# An antibody Fv against a DUF5615 family PIN-like protein

Our starting design is an antibody Fv whose heavy chain (HC) and light chain (LC) sit on the C-terminal part of a DUF5615 family PIN-like protein from Halobacteria. Nobody has measured binding here; every structure and outcome is a computed prediction.

The target: MARVQFLADEHIPGPFLTAVDSLGYEVLRVKDEFSEGTADRRLLEFGRETGRVVLTCDTRFTIVDNDIVTDHGGVIYADQAFLQTNPEDAANGIDRIATTMPADEIIENEFYLSDWV

The starting design, numbered sequentially along each chain: VH: QVQLQQPGAELVKPGASVKLSCKASGYTYESDQMHWVKQRPGRGLEWIGRILPFSGRTAYNEKFKSKATLTVDKPSSTAYMALSSLTSADSAVYYCARLGLSPKDLSLYWGQGTTLTVSS VL: QAVVTQESALTTSPGETVTLTCRSSTGAVGESYFPNWVQEKPDHLFTGLIGGASNRSPGVPARFSGSLIGDKAALTITGGQTEDEAIYFCALSRGRRMVFGGGTKLTVL

Backbone model:
């Protein structure tokens, strides 16, 4: 069964992404894949099109120009300070989401990482 | 554990609108989903839609898209379902059901239901 | 749109083991769908029993267990009791949708 894939917002700390990668999850970083200034709507659409769950510290990430974008591949909200101080525990939370939920169940859903650590 | 409180009954006239409430109390998780379900005698359970209480994001059964509108009031921990243009086909018991989505609790918690009667 | 199928009725006796099943017309439960088992007793008393494949809800007796068997979700009642006479619904979630099965009426004689 294919593993869930991720798209990490530019504010997601590197040590956390390294921990997620070490658990066998493929993570694309926005800063490596997209031009500066790329609109959040474009990133959400890319996640839906490519089956990638967005990792972000911005709980308003799906609000674009006063619209709510719902057509995305899933979004996981995390607290940046927690990711910085507890990267391995945070990565285990990602793993719990990905192994508990079928990939198709994550599409257009929102998860708060703190519920899973 | 979460507990869901719904009013027992609502009586409304055809053509009117109604707003059904579901107040959550007890421990809840940010990833939880609030679902709404219709039950008529002999017709089983019909899923109407769901709302993510923390963000307010909704999803609907296509059958109910023009009938139901889901909202939440976060300060009061109350979810609402508005039903419009009521007909006798809307007479039913309506439940809110909260799906836990955490590794410690994946349970579906049910309100007691509101009996809606649409009568002229 | 997916059709969720359950046995319409089953009969068991006190102390016996019975298994209820739930399947989708459009994919395997556990791979494509997140299942929930729900008990309805008179008068409109709904109780969540199992969330996901096997997670027993708090306060639910240990005789209720959930599993995946092939492409189906299964609810097993081990050592059934007279108070287990009820209607049992399966709900399958996928993406933004949830679909209920028709329910299984369990009679305990």
């Amino acid at each position: 069964m294919a593993r869930v894939q991720f798209l990490a917002d530019e504010h997601i700390p590197g040590p956390f992404l390294t921990a997620v990668d070490s658990l066998g999850y493929e993570v694309l970083r926005v800063k490596d894949e997209f031009s500066e200034g790329t609109a959040d709507r474009r990133l959400l659409e890319f996640g839906r099109e490519t089956g990638r769950v967005v990792l972000t510290c911005d709980t308003r990430f799906t609000i674009v120009d006063n619209d709510i974008v719902t057509d995305h591949g899933g979004v996981i909200y995390a607290d940046q300070a927690f990711l910085q101080t507890n990267p391995e525990d945070a990565a285990n939370g990602i793993d719990r989401i990905a192994t508990t939920m079928p990939a198709d169940e994550i599409i257009e859903n929102e998860f708060y990482l703190s519920d899973w650590v | 554990q979460v507990q869901l409180q719904q009013p027992g009954a609502e009586l409304v006239k055809p053509g009117a609108s109604v707003k059904l409430s579901c107040k959550a109390s007890g421990y809840t998780y940010e990833s939880d989903q609030m679902h709404w379900v219709k039950q008529r005698p002999g017709r089983g359970l019909e899923w109407i839609g769901r709302i993510l209480p923390f963000s307010g994001r909704t999803a609907y059964n296509e059958k109910f898209k023009s009938k139901a509108t889901l909202t939440v009031d976060k300060p009061s921990s109350t979810a609402y379902m508005a039903l419009s243009s009521l007909t006798s086909a809307d007479s039913a018991v309506y439940y809110c059901a909260r799906l836990g989505l955490s590794p410690k609790d994946l349970s579906l918690y049910w309100g007691q239901g509101t009996t809606l009667t649409v009568s002229s | 749109q997916a059709v969720v199928t359950q046995e319409s009725a089953l009969t068991t006796s006190p102390g016996e083991t019975v298994t209820l099943t739930c399947r989708s017309s459009t994919g395997a439960v556990g791979e494509s769908y997140f299942p929930n088992w729900v008990q309805e007793k008179p008068d409109h008393l709904f109780t969540g029993l199992i969330g996901g494949a096997s997670n027993r809800s708090p306060g639910v007796p240990a005789r209720f267990s959930g599993s995946l068997i092939g492409d189906k979700a299964a609810l097993t009642i081990t050592g059934g009791q007279t108070e287990d006479e009820a209607i049992y619904f399966c709900a399958l979630s996928r993406g933004r949708r949830m679909v209920f099965g028709g329910g299984t009426k369990l009679t305990v004689l």

HC CDR-H1 and CDR-H2 cover the target's strand from Glu110 to Tyr112 and its neighbours Asn109 and Asp115, while CDR-H3 reaches Arg96, Thr100, Met101 and Trp116. The LC faces an acidic stretch of the target: Asp104, Glu105 and Glu108.

## HC p.Leu101Ile

Our first mutant, HC p.Leu101Ile, is predicted to bind more weakly, and we drop it. In CDR-H3, leucine rests against target Met101 and makes a backbone hydrogen bond to Trp116. Isoleucine loses both contacts and leans on Phe111 and Trp116, perhaps because branching next to the backbone shifts the loop.

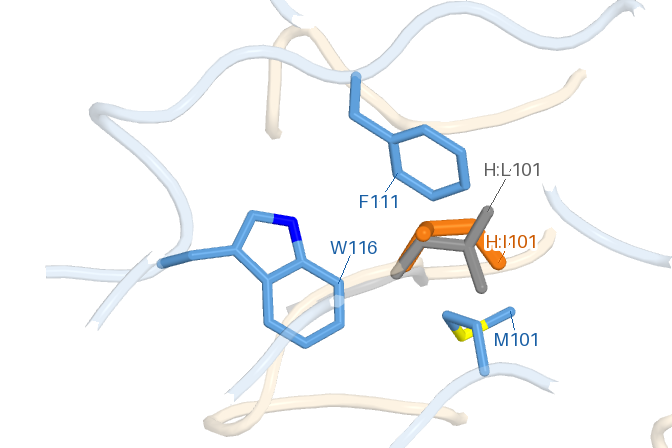
HC p.Leu101Ile near target Met101, Phe111 and Trp116, with the old side chain gray, the new one orange and the target blue. In every panel, a dashed line is a polar contact in that particular model; the text goes by what most predictions agree on, which may be fewer bonds.

## HC p.Glu30Ser, HC p.Leu52Arg and LC p.Arg94Ser

Together, HC p.Glu30Ser, HC p.Leu52Arg and LC p.Arg94Ser are expected to reduce affinity sharply. In the starting design, HC Glu30 lies against target Tyr112, HC Leu52 against Glu110, and LC Arg94 forms a salt bridge with Asp104. The mutant has no reliable pose, and we cannot apportion the blame.

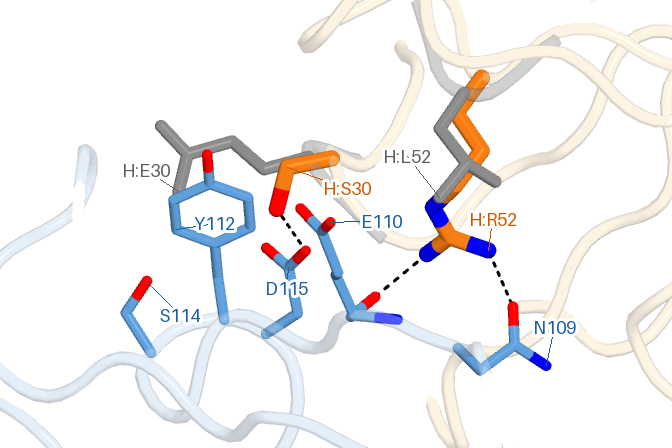
HC p.Glu30Ser and p.Leu52Arg beside target Glu110, Tyr112 and Asp115.

## LC p.Arg94Glu

On its own, LC p.Arg94Glu is predicted to weaken binding greatly. This CDR-L3 arginine pairs with target Asp104, and its backbone bonds to Glu105. The model cannot place the mutant with confidence, but an acid facing two acids plausibly turns attraction into repulsion.

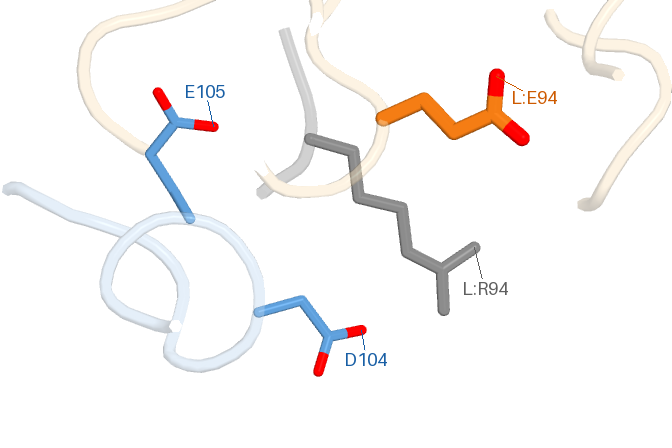
LC p.Arg94Glu, laid onto the earlier design's pose, with target Asp104 and Glu105.

## LC p.Ser93Asn

Next door, LC p.Ser93Asn is predicted to be very harmful. Serine only grazes target Glu105, so that contact hardly explains why no dependable pose remains. The larger asparagine may disturb the shape of CDR-L3. The starting design remains the running best.

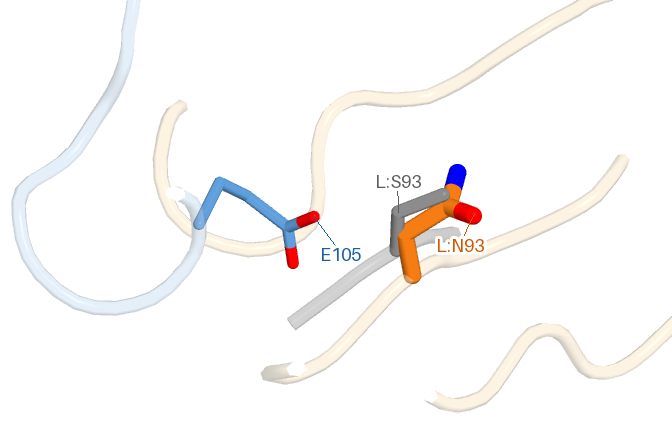
LC p.Ser93Asn next to target Glu105.

## HC p.Pro103Lys, HC p.Leu106Ile and LC p.Phe34Trp

The mutant with HC p.Pro103Lys, HC p.Leu106Ile and LC p.Phe34Trp is predicted to bind more tightly and becomes the running best. In CDR-L1, tryptophan keeps phenylalanine's contacts with target Met101, Pro102 and Glu105 and adds a hydrogen bond to the Thr100 backbone, which its ring NH makes possible.

HC Lys103 still lies against target Arg96 and Trp116 and gains a backbone-to-backbone bond with Asp115, though its charge sits near that of Arg96. HC Ile106, like leucine, touches Thr100. Elsewhere, HC Ser55 loses its bond to Glu110, and HC Leu101 its Met101 contact and Trp116 bond. The new hydrogen bonds may outweigh these losses, but no single edit can claim the credit.

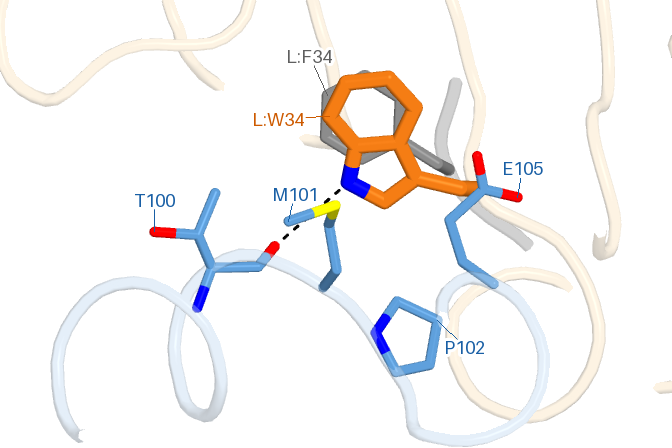
LC p.Phe34Trp among target Thr100, Met101, Pro102 and Glu105.

## HC p.Ser31Lys, HC p.Gln33His and LC p.Gly95Thr

Combining HC p.Ser31Lys, HC p.Gln33His and LC p.Gly95Thr is expected to reduce affinity severely. In the running best, HC Ser31 hydrogen-bonds to target Asp115 and the Tyr112 backbone, and HC Gln33 brushes Asn109. The backbone of LC Gly95 bonds to Asp104, Glu105 and Asn109. Larger residues may crowd these close approaches, though the pose is too uncertain to tell.

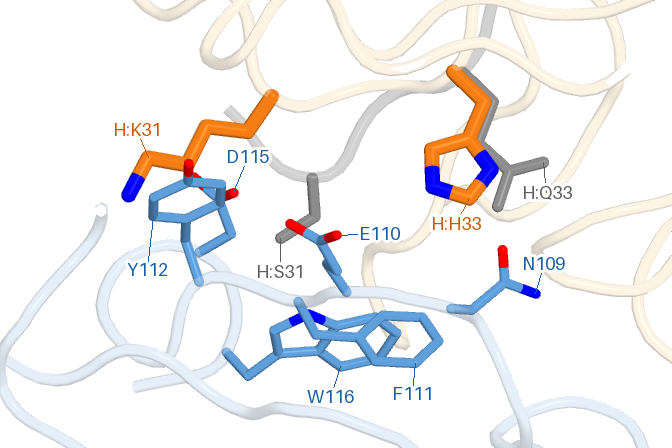
HC p.Ser31Lys and p.Gln33His, laid onto the earlier design's pose, near target Asn109, Tyr112 and Asp115.

## HC p.Ser31Ala, LC p.Tyr33Phe and LC p.Gly95Ser

With HC p.Ser31Ala, LC p.Tyr33Phe and LC p.Gly95Ser, we get a mutant far inferior by the score, and no trustworthy pose. LC Tyr33 only skims target Pro102. Likelier causes are the lost hydroxyl at HC 31, or a side chain at LC 95, where the backbone itself meets the target.

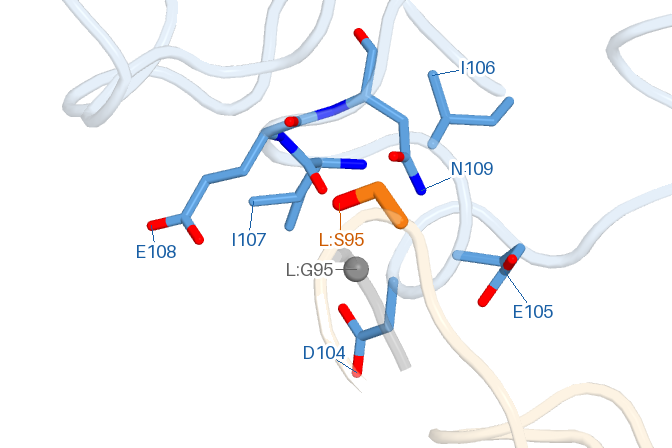
LC p.Gly95Ser, laid onto the earlier design's pose, beside target Asp104, Glu105 and Asn109.

## HC p.Glu30Ser and HC p.Ser31Gly

The CDR-H1 pair HC p.Glu30Ser and p.Ser31Gly is predicted to bind much more weakly, and its placement is uncertain. Serine would relieve the like-charge pairing of HC Glu30 with target Asp115, but offers less surface to Tyr112. Glycine removes the hydroxyl of HC Ser31, which may be anchoring this loop.

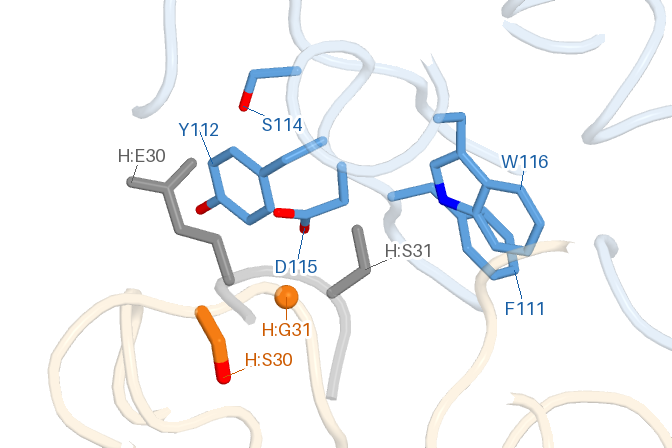
HC p.Glu30Ser and p.Ser31Gly, laid onto the earlier design's pose, near target Phe111, Tyr112 and Asp115.

## LC p.Ser57Ala

In CDR-L2, LC p.Ser57Ala is predicted to weaken binding, so we set it aside. Neither residue holds a steady contact with the target, which leaves this result unexplained.

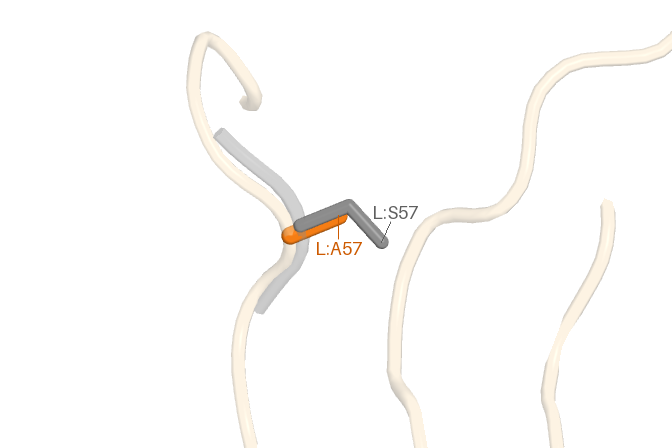
LC p.Ser57Ala, with no target residue close enough to be drawn.

## HC p.Tyr29Phe, LC p.Gly30Met and LC p.Arg94Pro

As a set, HC p.Tyr29Phe, LC p.Gly30Met and LC p.Arg94Pro are predicted to be very harmful, and the running best stands. HC Tyr29 rests on target Asp115, and LC Gly30 is at the edge of Pro102. Proline at LC 94 cannot form the Asp104 salt bridge and may bend the loop. That is a likely contributor, but no firm pose confirms it.

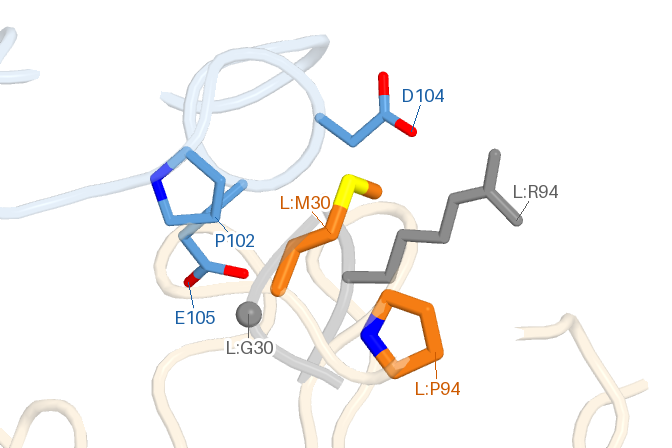
LC p.Arg94Pro and p.Gly30Met, laid onto the earlier design's pose, with target Pro102, Asp104 and Glu105.

## HC p.Phe54His and HC p.Gly100Val

HC p.Phe54His with HC p.Gly100Val is expected to enhance affinity, and both edits join the running best. In CDR-H2, histidine keeps a ring against target Tyr112, as phenylalanine does. Neither glycine nor valine at HC 100 steadily touches the target, while LC Glu31 gains contact with target Met1. Valine may stiffen CDR-H3, but the contacts offer little explanation.

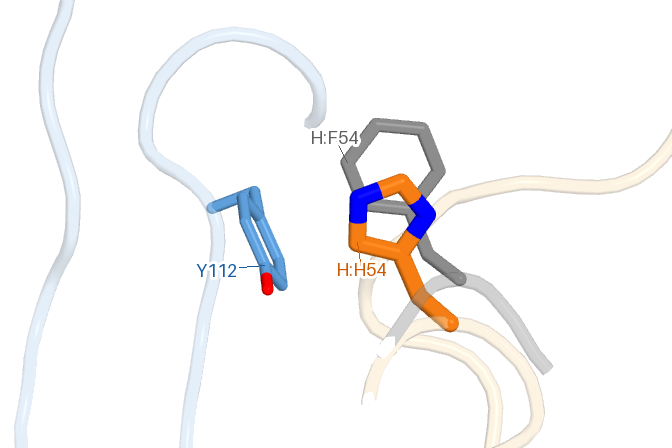
HC p.Phe54His against target Tyr112.

## HC p.Arg57Pro

The single edit HC p.Arg57Pro is predicted to strengthen binding, and we carry it forward. Arginine hydrogen-bonds to target Thr62 and forms a salt bridge with Glu110. Proline gives up both and settles against Ile68. A nonpolar contact and a more rigid CDR-H2 may be worth more here than the charge pair.

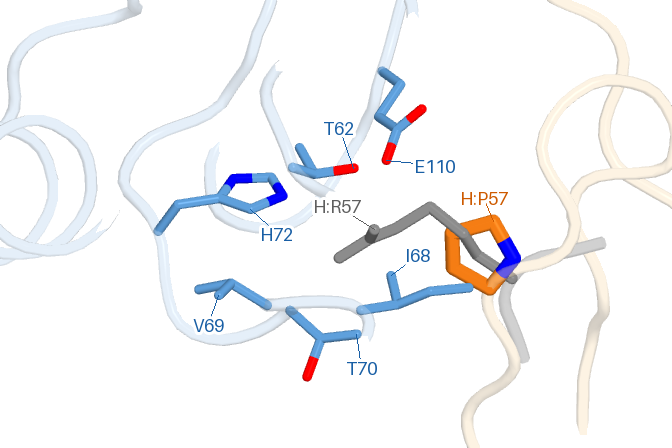
HC p.Arg57Pro near target Thr62, Ile68 and Glu110.

## HC p.Tyr29His, HC p.Ser55Gly and HC p.Pro57Gly

The mutant carrying HC p.Tyr29His, p.Ser55Gly and p.Pro57Gly is inferior by the score, and we discard it. Histidine keeps the contact with target Asp115. Gly55 loses the hydrogen bond to Glu110 that serine has regained, and Gly57 scarcely reaches Ile68. Farther off, HC Lys103 leaves target Val117, LC Trp34 loses its Thr100 bond, and LC Arg94 lies less closely against Asp104. Two glycines may loosen CDR-H2 and let the Fv shift.

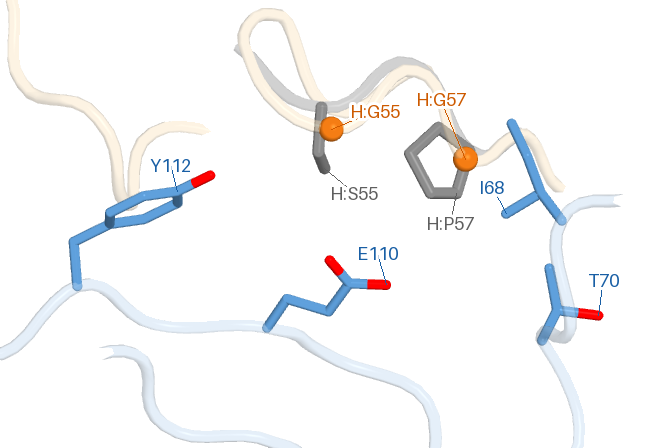
HC p.Ser55Gly and p.Pro57Gly near target Ile68, Glu110 and Tyr112.

## HC p.Arg50Thr, HC p.Lys103Gln and LC p.Gly30Leu

Made together, HC p.Arg50Thr, HC p.Lys103Gln and LC p.Gly30Leu are predicted to weaken binding greatly. HC Arg50 hydrogen-bonds to target Asn109, which threonine may be too short to reach. HC Lys103 lies along Arg96, Trp116 and Val117, where glutamine would remove a like charge. Leucine at LC 30 adds bulk near Pro102. With no convincing pose, the cause stays open.

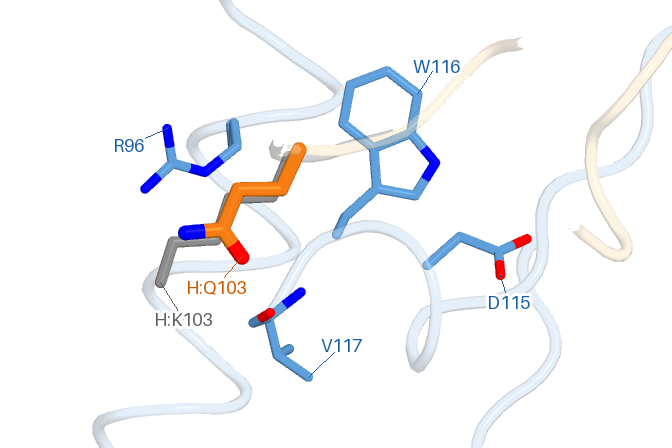
HC p.Lys103Gln among target Arg96, Asp115, Trp116 and Val117.

## What this target wants

The best design overall carries HC p.Phe54His, p.Arg57Pro, p.Gly100Val, p.Pro103Lys and p.Leu106Ile, plus LC p.Phe34Trp. It is predicted to bind much more tightly than the start, with a confidently modelled interface.

Its sequence: VH: QVQLQQPGAELVKPGASVKLSCKASGYTYESDQMHWVKQRPGRGLEWIGRILPHSGPTAYNEKFKSKATLTVDKPSSTAYMALSSLTSADSAVYYCARLVLSKKDISLYWGQGTTLTVSS VL: QAVVTQESALTTSPGETVTLTCRSSTGAVGESYWPNWVQEKPDHLFTGLIGGASNRSPGVPARFSGSLIGDKAALTITGGQTEDEAIYFCALSRGRRMVFGGGTKLTVL

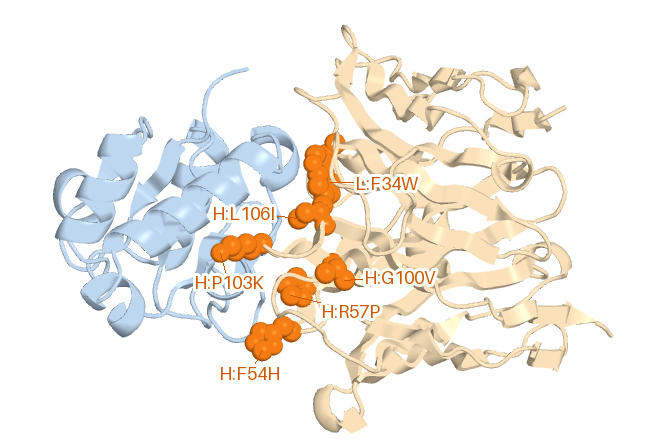
The final complex, with the target pale blue, the binder pale orange and side chains that differ from the start as orange spheres.

At the target's acidic stretch, the predictions favor LC Arg94 opposite Asp104, with small residues, Ser93 and Gly95, on either side. LC Arg96 pairs with Glu108, though no mutant tests it. Along the strand, they favor a small hydroxyl side chain at HC 31 for Tyr112 and Asp115, and proline at HC 57 against Ile68. HC Arg50 and Ser55 supply hydrogen bonds to Asn109 and Glu110, and HC His54 a ring against Tyr112.

Around target Thr100 to Pro102 and Trp116, the favored design offers broad, largely nonpolar contact from LC Trp34 and HC Leu101, Lys103 and Ile106. Support for most of these positions comes only from grouped edits.

The predictions argue against an acid at LC 94, asparagine at LC 93, isoleucine at HC 101 and, for reasons unknown, alanine at LC 57. Less directly, they discourage replacing HC Ser31 or LC Gly95, or adding glycines to CDR-H2.